The target was a DUF59 domain-containing protein from a Candidatus Woesearchaeota archaeon. The site spanned a helix, a nearby strand and the adjoining loops, and the binder was an antibody Fv, numbered sequentially along each chain. All structures and binding effects here were predicted by computer, not measured in a laboratory.

Target sequence: MISKKELIEIFEDVIDPEINIDIWTMGLIYDYKIEKDRVWIKMTFTTPTCPFGPELIEEIKSKVLNKGLEFCDIDITFEPPWKPSEDLKEMLGIVD

Starting antibody: VH: EVQLVQSGAEVKEPGSSVKVSCKASGGAFRTLSISWVRQAPGQGLEWMGVIDSASGITNYAQKFQGRVTITADESTTTVYMELSSLRSDDTALYYCARAFLWKIEGEWVYDFRDPWGQGTLVTVSS VL: AIRMTQSPSSLSASVGDRVTITCRASQSIDSYLNWYQQKPGKAPKVLIYGASYLQSGVPSRFSGSGSGTDFTLTISRLQPEDFATYYCQQSYSISVSFGGGTKVEIK

Predicted starting complex, target first:
Amino acid sequence: MISKKELIEIFEDVIDPEINIDIWTMGLIYDYKIEKDRVWIKMTFTTPTCPFGPELIEEIKSKVLNKGLEFCDIDITFEPPWKPSEDLKEMLGIVD
Amino acid sequence: EVQLVQSGAEVKEPGSSVKVSCKASGGAFRTLSISWVRQAPGQGLEWMGVIDSASGITNYAQKFQGRVTITADESTTTVYMELSSLRSDDTALYYCARAFLWKIEGEWVYDFRDPWGQGTLVTVSS
Amino acid sequence: AIRMTQSPSSLSASVGDRVTITCRASQSIDSYLNWYQQKPGKAPKVLIYGASYLQSGVPSRFSGSGSGTDFTLTISRLQPEDFATYYCQQSYSISVSFGGGTKVEIK
């Protein structure tokens, strides 16, 4: 069984190739459930046509399964649409 | 690096079945989805179906529903495609190809990536 | 099933030519479209995924554009190794379909 901390560490190791910030800090993970032999993840991308989506999903699954889990289910949603947090805007250097 | 190696050419009689193998190496088998595509002589590409290697969940093209069975064997890292009730128009090159099967807004979608297997010629005598 | 209509079915061109191949989907597929190159006796090879993204190792003379229903593959300066058959493929639905192919031949 994977811990909440271990799962978040996996998300922090997965880098969005367009922004070069990890998918956890970006707020792309909307929900997750941890069970004995499986993880379910609800997540999004910055746009509905993210060209790197399949590769990011494969990376997450591989890292989760390497912890010894049997299954990793990933559901992609665009509701609500992704928006950067105020903290993320500061990290990106967005000037008002 | 993922590699896909297919079984050798086969000659079959009408009404029989063929089972083509696709051995995967160089990757985590449980993260792979494997799709099957065929190409009749002088014709274009025709998708047959896909399997998710970990779950064994399959989806078949409507044209082949009831005649095609795709299975995965994790212990040998091999995917199999079996096509039954063969006809002369089933003569084709059969390819396995790496795919990604994922879920968007509750609906399954997938994309093809490299590599493809080398192809297996199945000839159905008339 | 989503029908993919590819045109032309064949074309003749010279080295150095700009070549344009089109693909039309029977319904919107957003940008979930791939382009493949197939040489005789070889398996297809991915050129472009997501309508416009070059696969690693594919020369920059290849480009893709479009979204929704209308898509284009362009070869800006045709090279001798580019004479092949090209296919589009939608990856929007789990029931995958390919275009009929475009054979690019030496003029």
């Amino acid at each position: 069984m994977i811990s909440k901390k271990e799962l978040i560490e996996i998300f922090e190791d997965v880098i969005d190739p367009e922004i070069n910030i990890d998918i956890w800090t970006m707020g792309l993970i909307y929900d997750y459930k941890i069970e004995k032999d499986r993880v379910w993840i609800k997540m999004t991308f910055t746009t509905p046509t993210c060209p790197f989506g399949p590769e990011l999903i494969e990376e997450i699954k591989s890292k989760v399964l390497n912890k010894g889990l049997e299954f990793c289910d990933i559901d992609i949603t665009f509701e609500p649409p992704w928006k950067p947090s105020e903290d993320l805007k500061e990290m990106l250097g967005i000037v008002d | 690096e993922v590699q896909l190696v297919q079984s050798g050419a086969e000659v079959k009689e009408p009404g029989s079945s063929v089972k083509v193998s696709c051995k995967a190496s160089g990757g985590a088998f449980r993260t792979l989805s494997i799709s099957w595509v065929r190409q009749a002589p002088g014709q274009g590409l025709e998708w047959m179906g896909v399997i998710d290697s970990a779950s064994g969940i399959t989806n078949y093209a409507q044209k082949f529903q009831g005649r095609v069975t795709i299975t995965a064997d994790e212990s040998t890292t091999t995917v199999y495609m079996e096509l039954s009730s063969l006809r002369s128009d089933d003569t084709a090159l059969y390819y396995c190809a790496r795919a990604f099967l994922w879920k968007i807004e509750g609906e399954w979608v997938y994309d093809f990536r490299d590599p493809w297997g080398q192809g297996t010629l199945v000839t159905v005598s008339s | 099933a989503i029908r993919m209509t590819q045109s032309p079915s064949s074309l003749s061109a010279s080295v150095g030519d700009r070549v344009t191949i089109t693909c039309r989907a029977s319904q919107s597929i957003d940008s979930y479209l791939n382009w493949y190159q197939q040489k005789p006796g070889k398996a297809p090879k991915v050129l472009i995924y997501g309508a416009s993204y070059l696969q690693s190792g594919v020369p920059s003379r290849f480009s893709g554009s479009g979204s929704g229903t209308d898509f284009t593959l362009t070869i800006s300066r045709l090279q001798p190794e580019d004479f092949a058959t090209y296919y589009c493929q939608q990856s929007y639905s789990i029931s995958v379909s390919f275009g009929g192919g475009t054979k690019v031949e030496i003029k």

## Variant 1: heavy-chain 104 and 113, light-chain 32

Heavy-chain Ile104 to Asn and Arg113 to Leu, with light-chain Tyr32 to Val, were predicted to bind far worse than the start. In CDR-H3, Ile104 had rested against target Ile76 and Phe78, and Arg113 had formed a salt bridge with target Glu55. Tyr32 had hydrogen-bonded to the backbone of target Pro48. The replacements were poorly suited to those roles, though no reliable complex emerged to show which mattered.

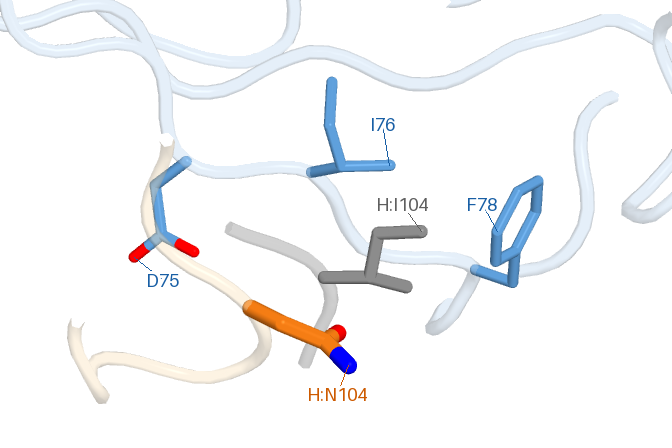
Heavy-chain Ile104 to Asn, with the old side chain gray, the new one orange, and target Asp75, Ile76 and Phe78 blue. In every panel, a dashed line is a polar contact in that particular model; a bond that most other predictions lack is treated as absent in the text.

## Variant 2: heavy-chain 98 and 113

Heavy-chain Arg98 to His and Arg113 to Met had a negative predicted effect. The arginines had paired with Glu58 and Glu55, respectively, on the target's helix. The new pose was uncertain, but losing positive charge opposite this acidic patch was a plausible cause.

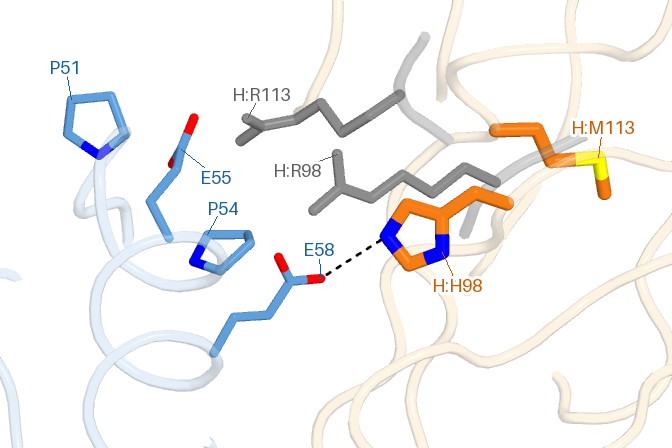
Heavy-chain Arg98 to His and Arg113 to Met, near target Glu55 and Glu58.

## Variant 3: heavy-chain 31, 55 and 102

Heavy-chain Thr31 to Ala, Ser55 to Thr and Trp102 to Tyr were expected to help, and this became the best design so far. In CDR-H1, Ala31 added target Lys61 to its existing contact with Ser62. In CDR-H2, Thr55 settled against target Phe71, which serine had only grazed. Tyr102 kept target Pro54, Ile57 and Ile76 but gave up Phe45 and Gly53.

Elsewhere, heavy-chain Leu101 and Gly106 gained backbone hydrogen bonds to target Lys61 and Asp75, while heavy-chain Lys103 lost its salt bridge with Asp75. The smaller ring may have let the loop reseat, though no mutation was tested alone.

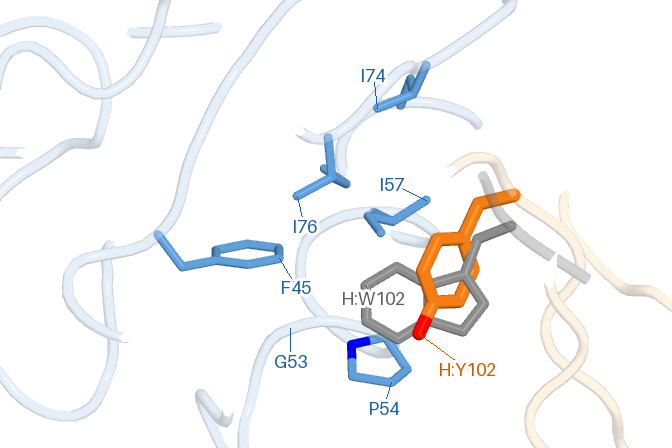
Heavy-chain Trp102 to Tyr, with target Phe45, Pro54, Ile57 and Ile76.

## Variant 4: heavy-chain 30, 98 and 113

Heavy-chain Arg30 to Tyr, Arg98 to Ser and Arg113 to Asn were far inferior by the score to the best design so far. Arg30 had hydrogen-bonded to the backbone of target Leu65, Leu69 and Glu70, a spread that tyrosine's hydroxyl could hardly cover. The charges facing target Glu55 and Glu58 also went, and no trustworthy pose remained.

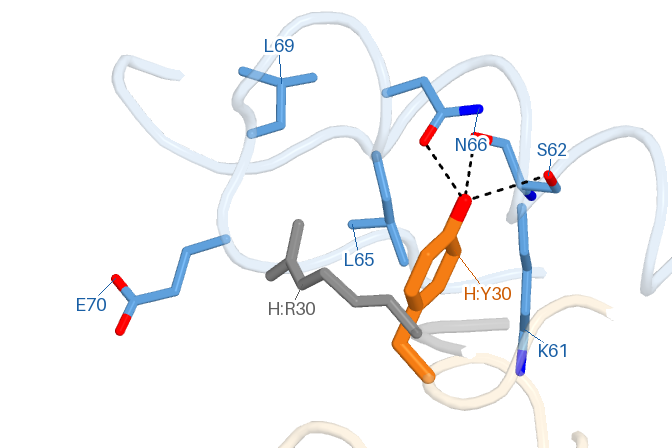
Heavy-chain Arg30 to Tyr, near target Leu65, Leu69 and Glu70.

## Variant 5: heavy-chain 31, 102 and 105

The predicted effect of heavy-chain Ala31 to Thr, Tyr102 to Met and Glu105 to Lys was strongly negative. Glu105 had run along the target's strand, its side chain hydrogen-bonding to Thr77 and the Phe78 backbone. Lysine could not accept such bonds, methionine removed the ring beside target Ile57, and position 31 regained bulk. Without a dependable pose, the causes stayed unresolved.

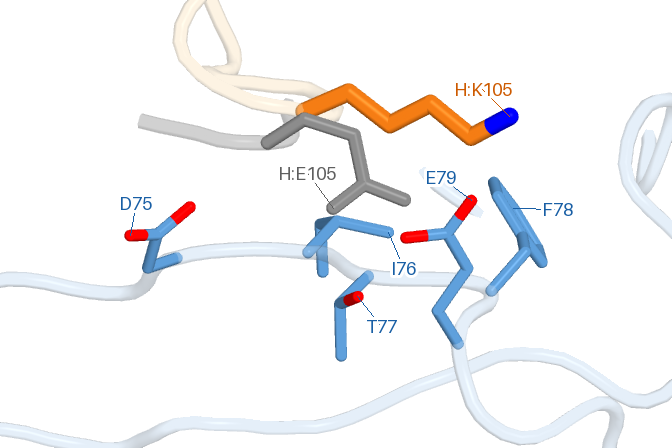
Heavy-chain Glu105 to Lys, beside target Ile76, Thr77 and Phe78.

## Variant 6: heavy-chain 102, 106 and 113

Heavy-chain Tyr102 to His, Gly106 to Ser and Arg113 to Pro were expected to hurt. The smaller, more polar histidine kept target Ile57 but lost Pro54 and Ile76, and proline gave up the Glu55 salt bridge. Ser106 added a hydrogen bond to target Asp75, apparently too little to compensate.

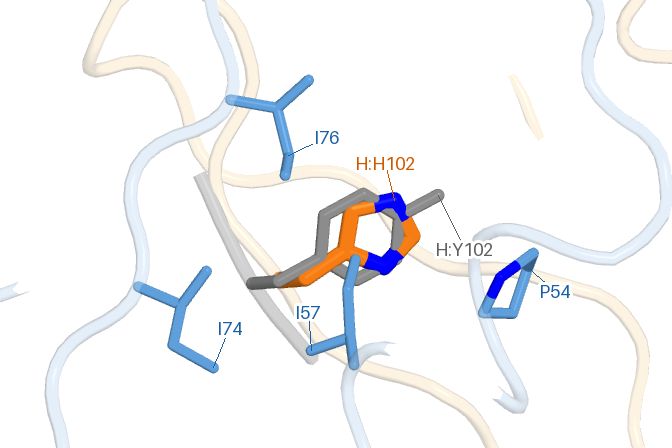
Heavy-chain Tyr102 to His, with target Pro54, Ile57 and Ile76.

## Variant 7: heavy-chain 28 and 112

With heavy-chain Ala28 to Asn and Phe112 to Met, the antibody was predicted to bind better and became the best design so far. In CDR-H1, Ala28 had simply leaned on target Ser62. Asparagine kept that contact and added hydrogen bonds to Ser62 and Asn66. Position 112 had no lasting target contact before or after, making the amide the likelier explanation, though an indirect effect of methionine remained possible.

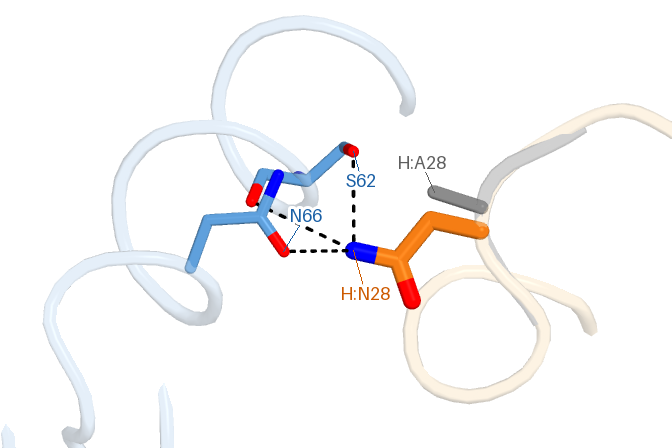
Heavy-chain Ala28 to Asn, facing target Ser62 and Asn66.

## Variant 8: heavy-chain 105 and 113

Heavy-chain Glu105 to Thr and Arg113 to Lys were inferior by the score. Threonine preserved backbone pairing with target Ile76 but lost Thr77 and Phe78. Lysine retained the Glu55 salt bridge without arginine's contacts to target Pro51 and Pro54. Side-chain reach and shape seemed to matter alongside charge.

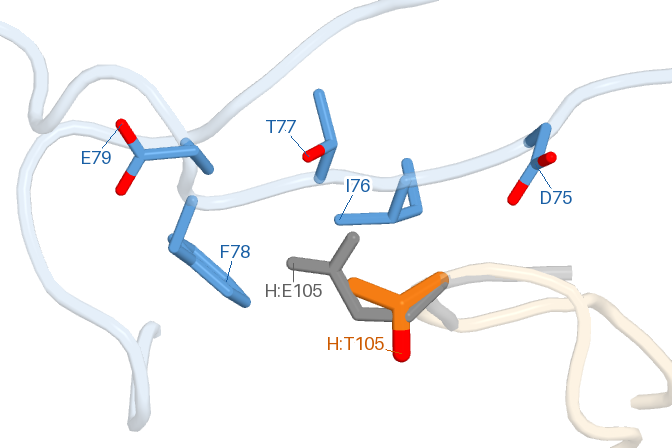
Heavy-chain Glu105 to Thr, beside target Ile76, Thr77 and Phe78.

## Variant 9: heavy-chain 103, 106 and 113

Heavy-chain Lys103 to Asp, Gly106 to Ile and Arg113 to Tyr were expected to hurt badly. Positions 103 and 106 had both contacted target Asp75, so aspartate may have been repelled and isoleucine may have crowded the loop. The charge opposite target Glu55 also disappeared. The pose was too uncertain to check these ideas.

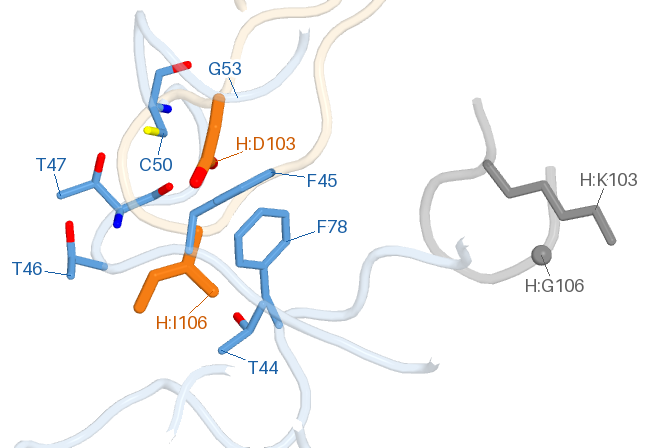
Heavy-chain Lys103 to Asp and Gly106 to Ile, laid onto the earlier design's pose, with target Phe45, Cys50 and Phe78.

## Variant 10: heavy-chain 32, light-chain 49

For heavy-chain Leu32 to Val and light-chain Tyr49 to Trp, the predicted effect was negative. Position 32 still only brushed target Glu58. The larger framework ring at 49 reached target Cys50 as well as Pro51, and heavy-chain Lys103 gained backbone pairing with target Ile74. However, heavy-chain Phe100, Tyr102 and Arg113 lost contacts with target Glu55, Pro54 and Pro51, respectively, suggesting that CDR-H3 had shifted.

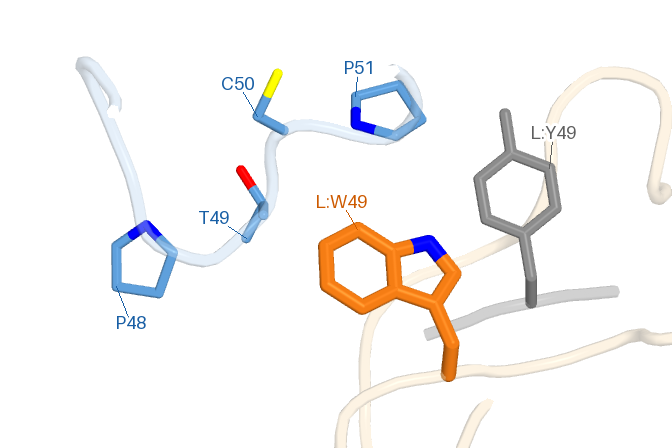
Light-chain Tyr49 to Trp, near target Cys50 and Pro51.

## Variant 11: heavy-chain 31 and 105

Heavy-chain Ala31 to Tyr and Glu105 to Phe were predicted to bind much worse. No credible pose was found. Tyrosine may have been too large where alanine met target Ser62, and phenylalanine could not reproduce glutamate's side-chain hydrogen bonds to target Thr77 and Phe78.

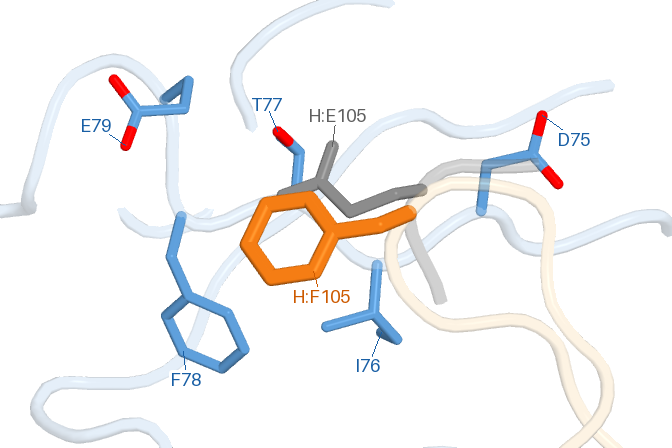
Heavy-chain Glu105 to Phe, beside target Thr77 and Phe78.

## Variant 12: heavy-chain 103, light-chain 53

Heavy-chain Lys103 to Tyr and light-chain Tyr53 to Val proved far inferior by the score. Tyr103 kept its contacts with target Asp75 and Ile76, and Val53, in CDR-L2, still met target Pro51. Heavy-chain Ile104 moved against Ile76, while Gly106 lost its bond to Asp75. These modest changes did not explain so large a drop.

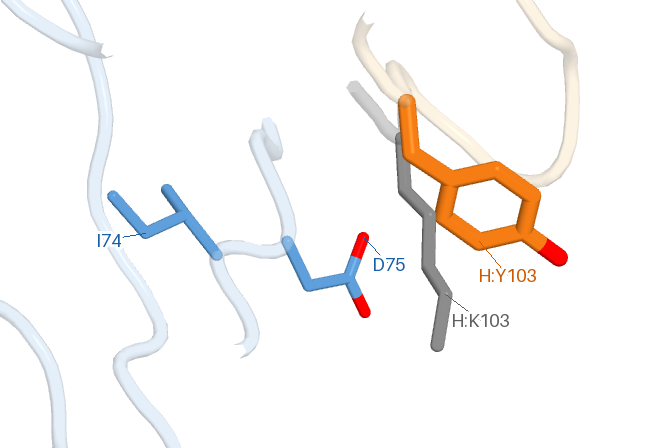
Heavy-chain Lys103 to Tyr, near target Ile74 and Asp75.

## Variant 13: heavy-chain 104 and 113

Heavy-chain Ile104 to Tyr and Arg113 to Lys had a negative predicted effect. Tyrosine lay against target Ile76 and Phe78, which isoleucine by now only skimmed. Lysine again held target Glu55 but lost Pro51 and Pro54, possibly outweighing the added packing.

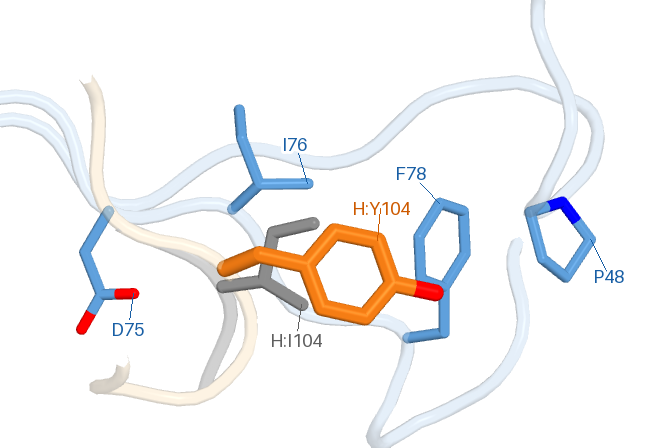
Heavy-chain Ile104 to Tyr, with target Ile76 and Phe78.

## Variant 14: heavy-chain 28 and 102, light-chain 32

Heavy-chain Asn28 to Asp and Tyr102 to Phe, plus light-chain Tyr32 to Phe, were expected to hurt. Both new phenylalanines kept their predecessors' contacts. Aspartate, lacking the amide's hydrogen-bond donor, held the target's Ser62 side chain but lost its backbone and Asn66. That was the clearest candidate for the decline.

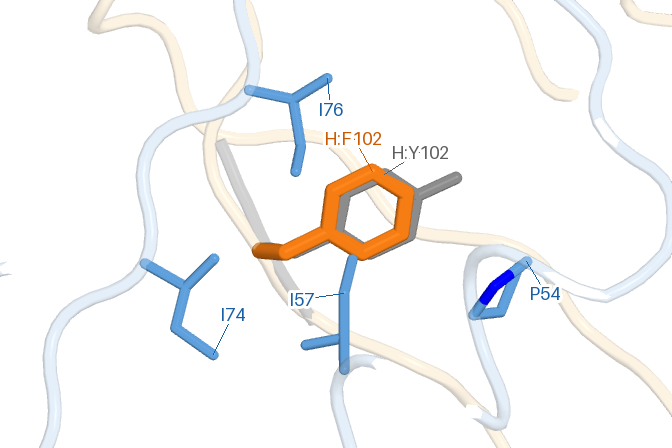
Heavy-chain Tyr102 to Phe, with target Pro54 and Ile57.

## Variant 15: heavy-chain 53, 101 and 103

Heavy-chain Ser53 to Gln, Leu101 to Val and Lys103 to Leu were predicted to bind far better, giving a new best design so far. Leu103 still lay against target Asp75 and extended its backbone pairing from Ile76 to Ile74. Val101 kept the backbone bond to target Lys61, while Gln53 came lightly into contact with target Glu70 and Phe71.

In CDR-H2, Asp52 gained a salt bridge with Lys61 and Ala54 settled against it, although Thr55 left Phe71. Heavy-chain Asn28 lost a bond to the target's backbone, and Arg30 traded target Glu70 for Leu65. The gain probably reflected a broader reseating that no single mutation could claim.

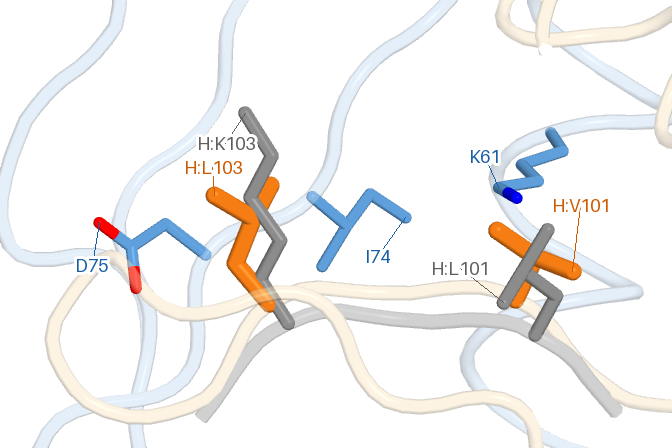
Heavy-chain Lys103 to Leu and Leu101 to Val, with target Lys61, Ile74 and Asp75.

## The final design

Variant 15 was the best overall. It carried the mutations of variants 3, 7 and 15, all in the heavy chain, and was far superior to the start by the score, with a confidently modelled interface.

Final antibody: VH: EVQLVQSGAEVKEPGSSVKVSCKASGGNFRALSISWVRQAPGQGLEWMGVIDQATGITNYAQKFQGRVTITADESTTTVYMELSSLRSDDTALYYCARAFVYLIEGEWVYDMRDPWGQGTLVTVSS VL: AIRMTQSPSSLSASVGDRVTITCRASQSIDSYLNWYQQKPGKAPKVLIYGASYLQSGVPSRFSGSGSGTDFTLTISRLQPEDFATYYCQQSYSISVSFGGGTKVEIK

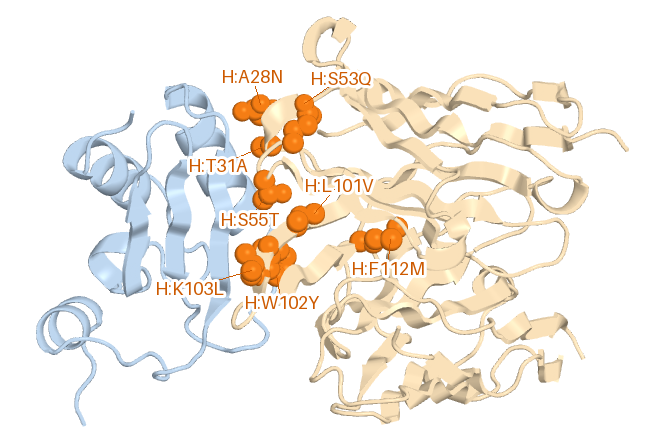
The whole final complex, with the target pale blue, the antibody pale orange and side chains that differ from the start as orange spheres.

## What this target wants

Along the target's Ile74 to Phe78 stretch, the predictions favored backbone pairing with CDR-H3, with leucine at heavy-chain 103, glutamate at 105 and glycine at 106. Against the helix, they favored aromatic rings at heavy-chain 100 and 102, Arg98 opposite target Glu58 and Asp52 opposite target Lys61. Toward the helix's end, they favored an amide at heavy-chain 28, arginine at 30 and a small residue at 31. Light-chain Tyr49 and Tyr53 covered target Pro51 and Thr49.

The predictions argued against bulk at heavy-chain 31, lost hydrogen bonding at 28 or 105, and replacing Arg98 or Arg113, although Arg113 was not among the final contacts. Every variant combined mutations, so these preferences remained inferences.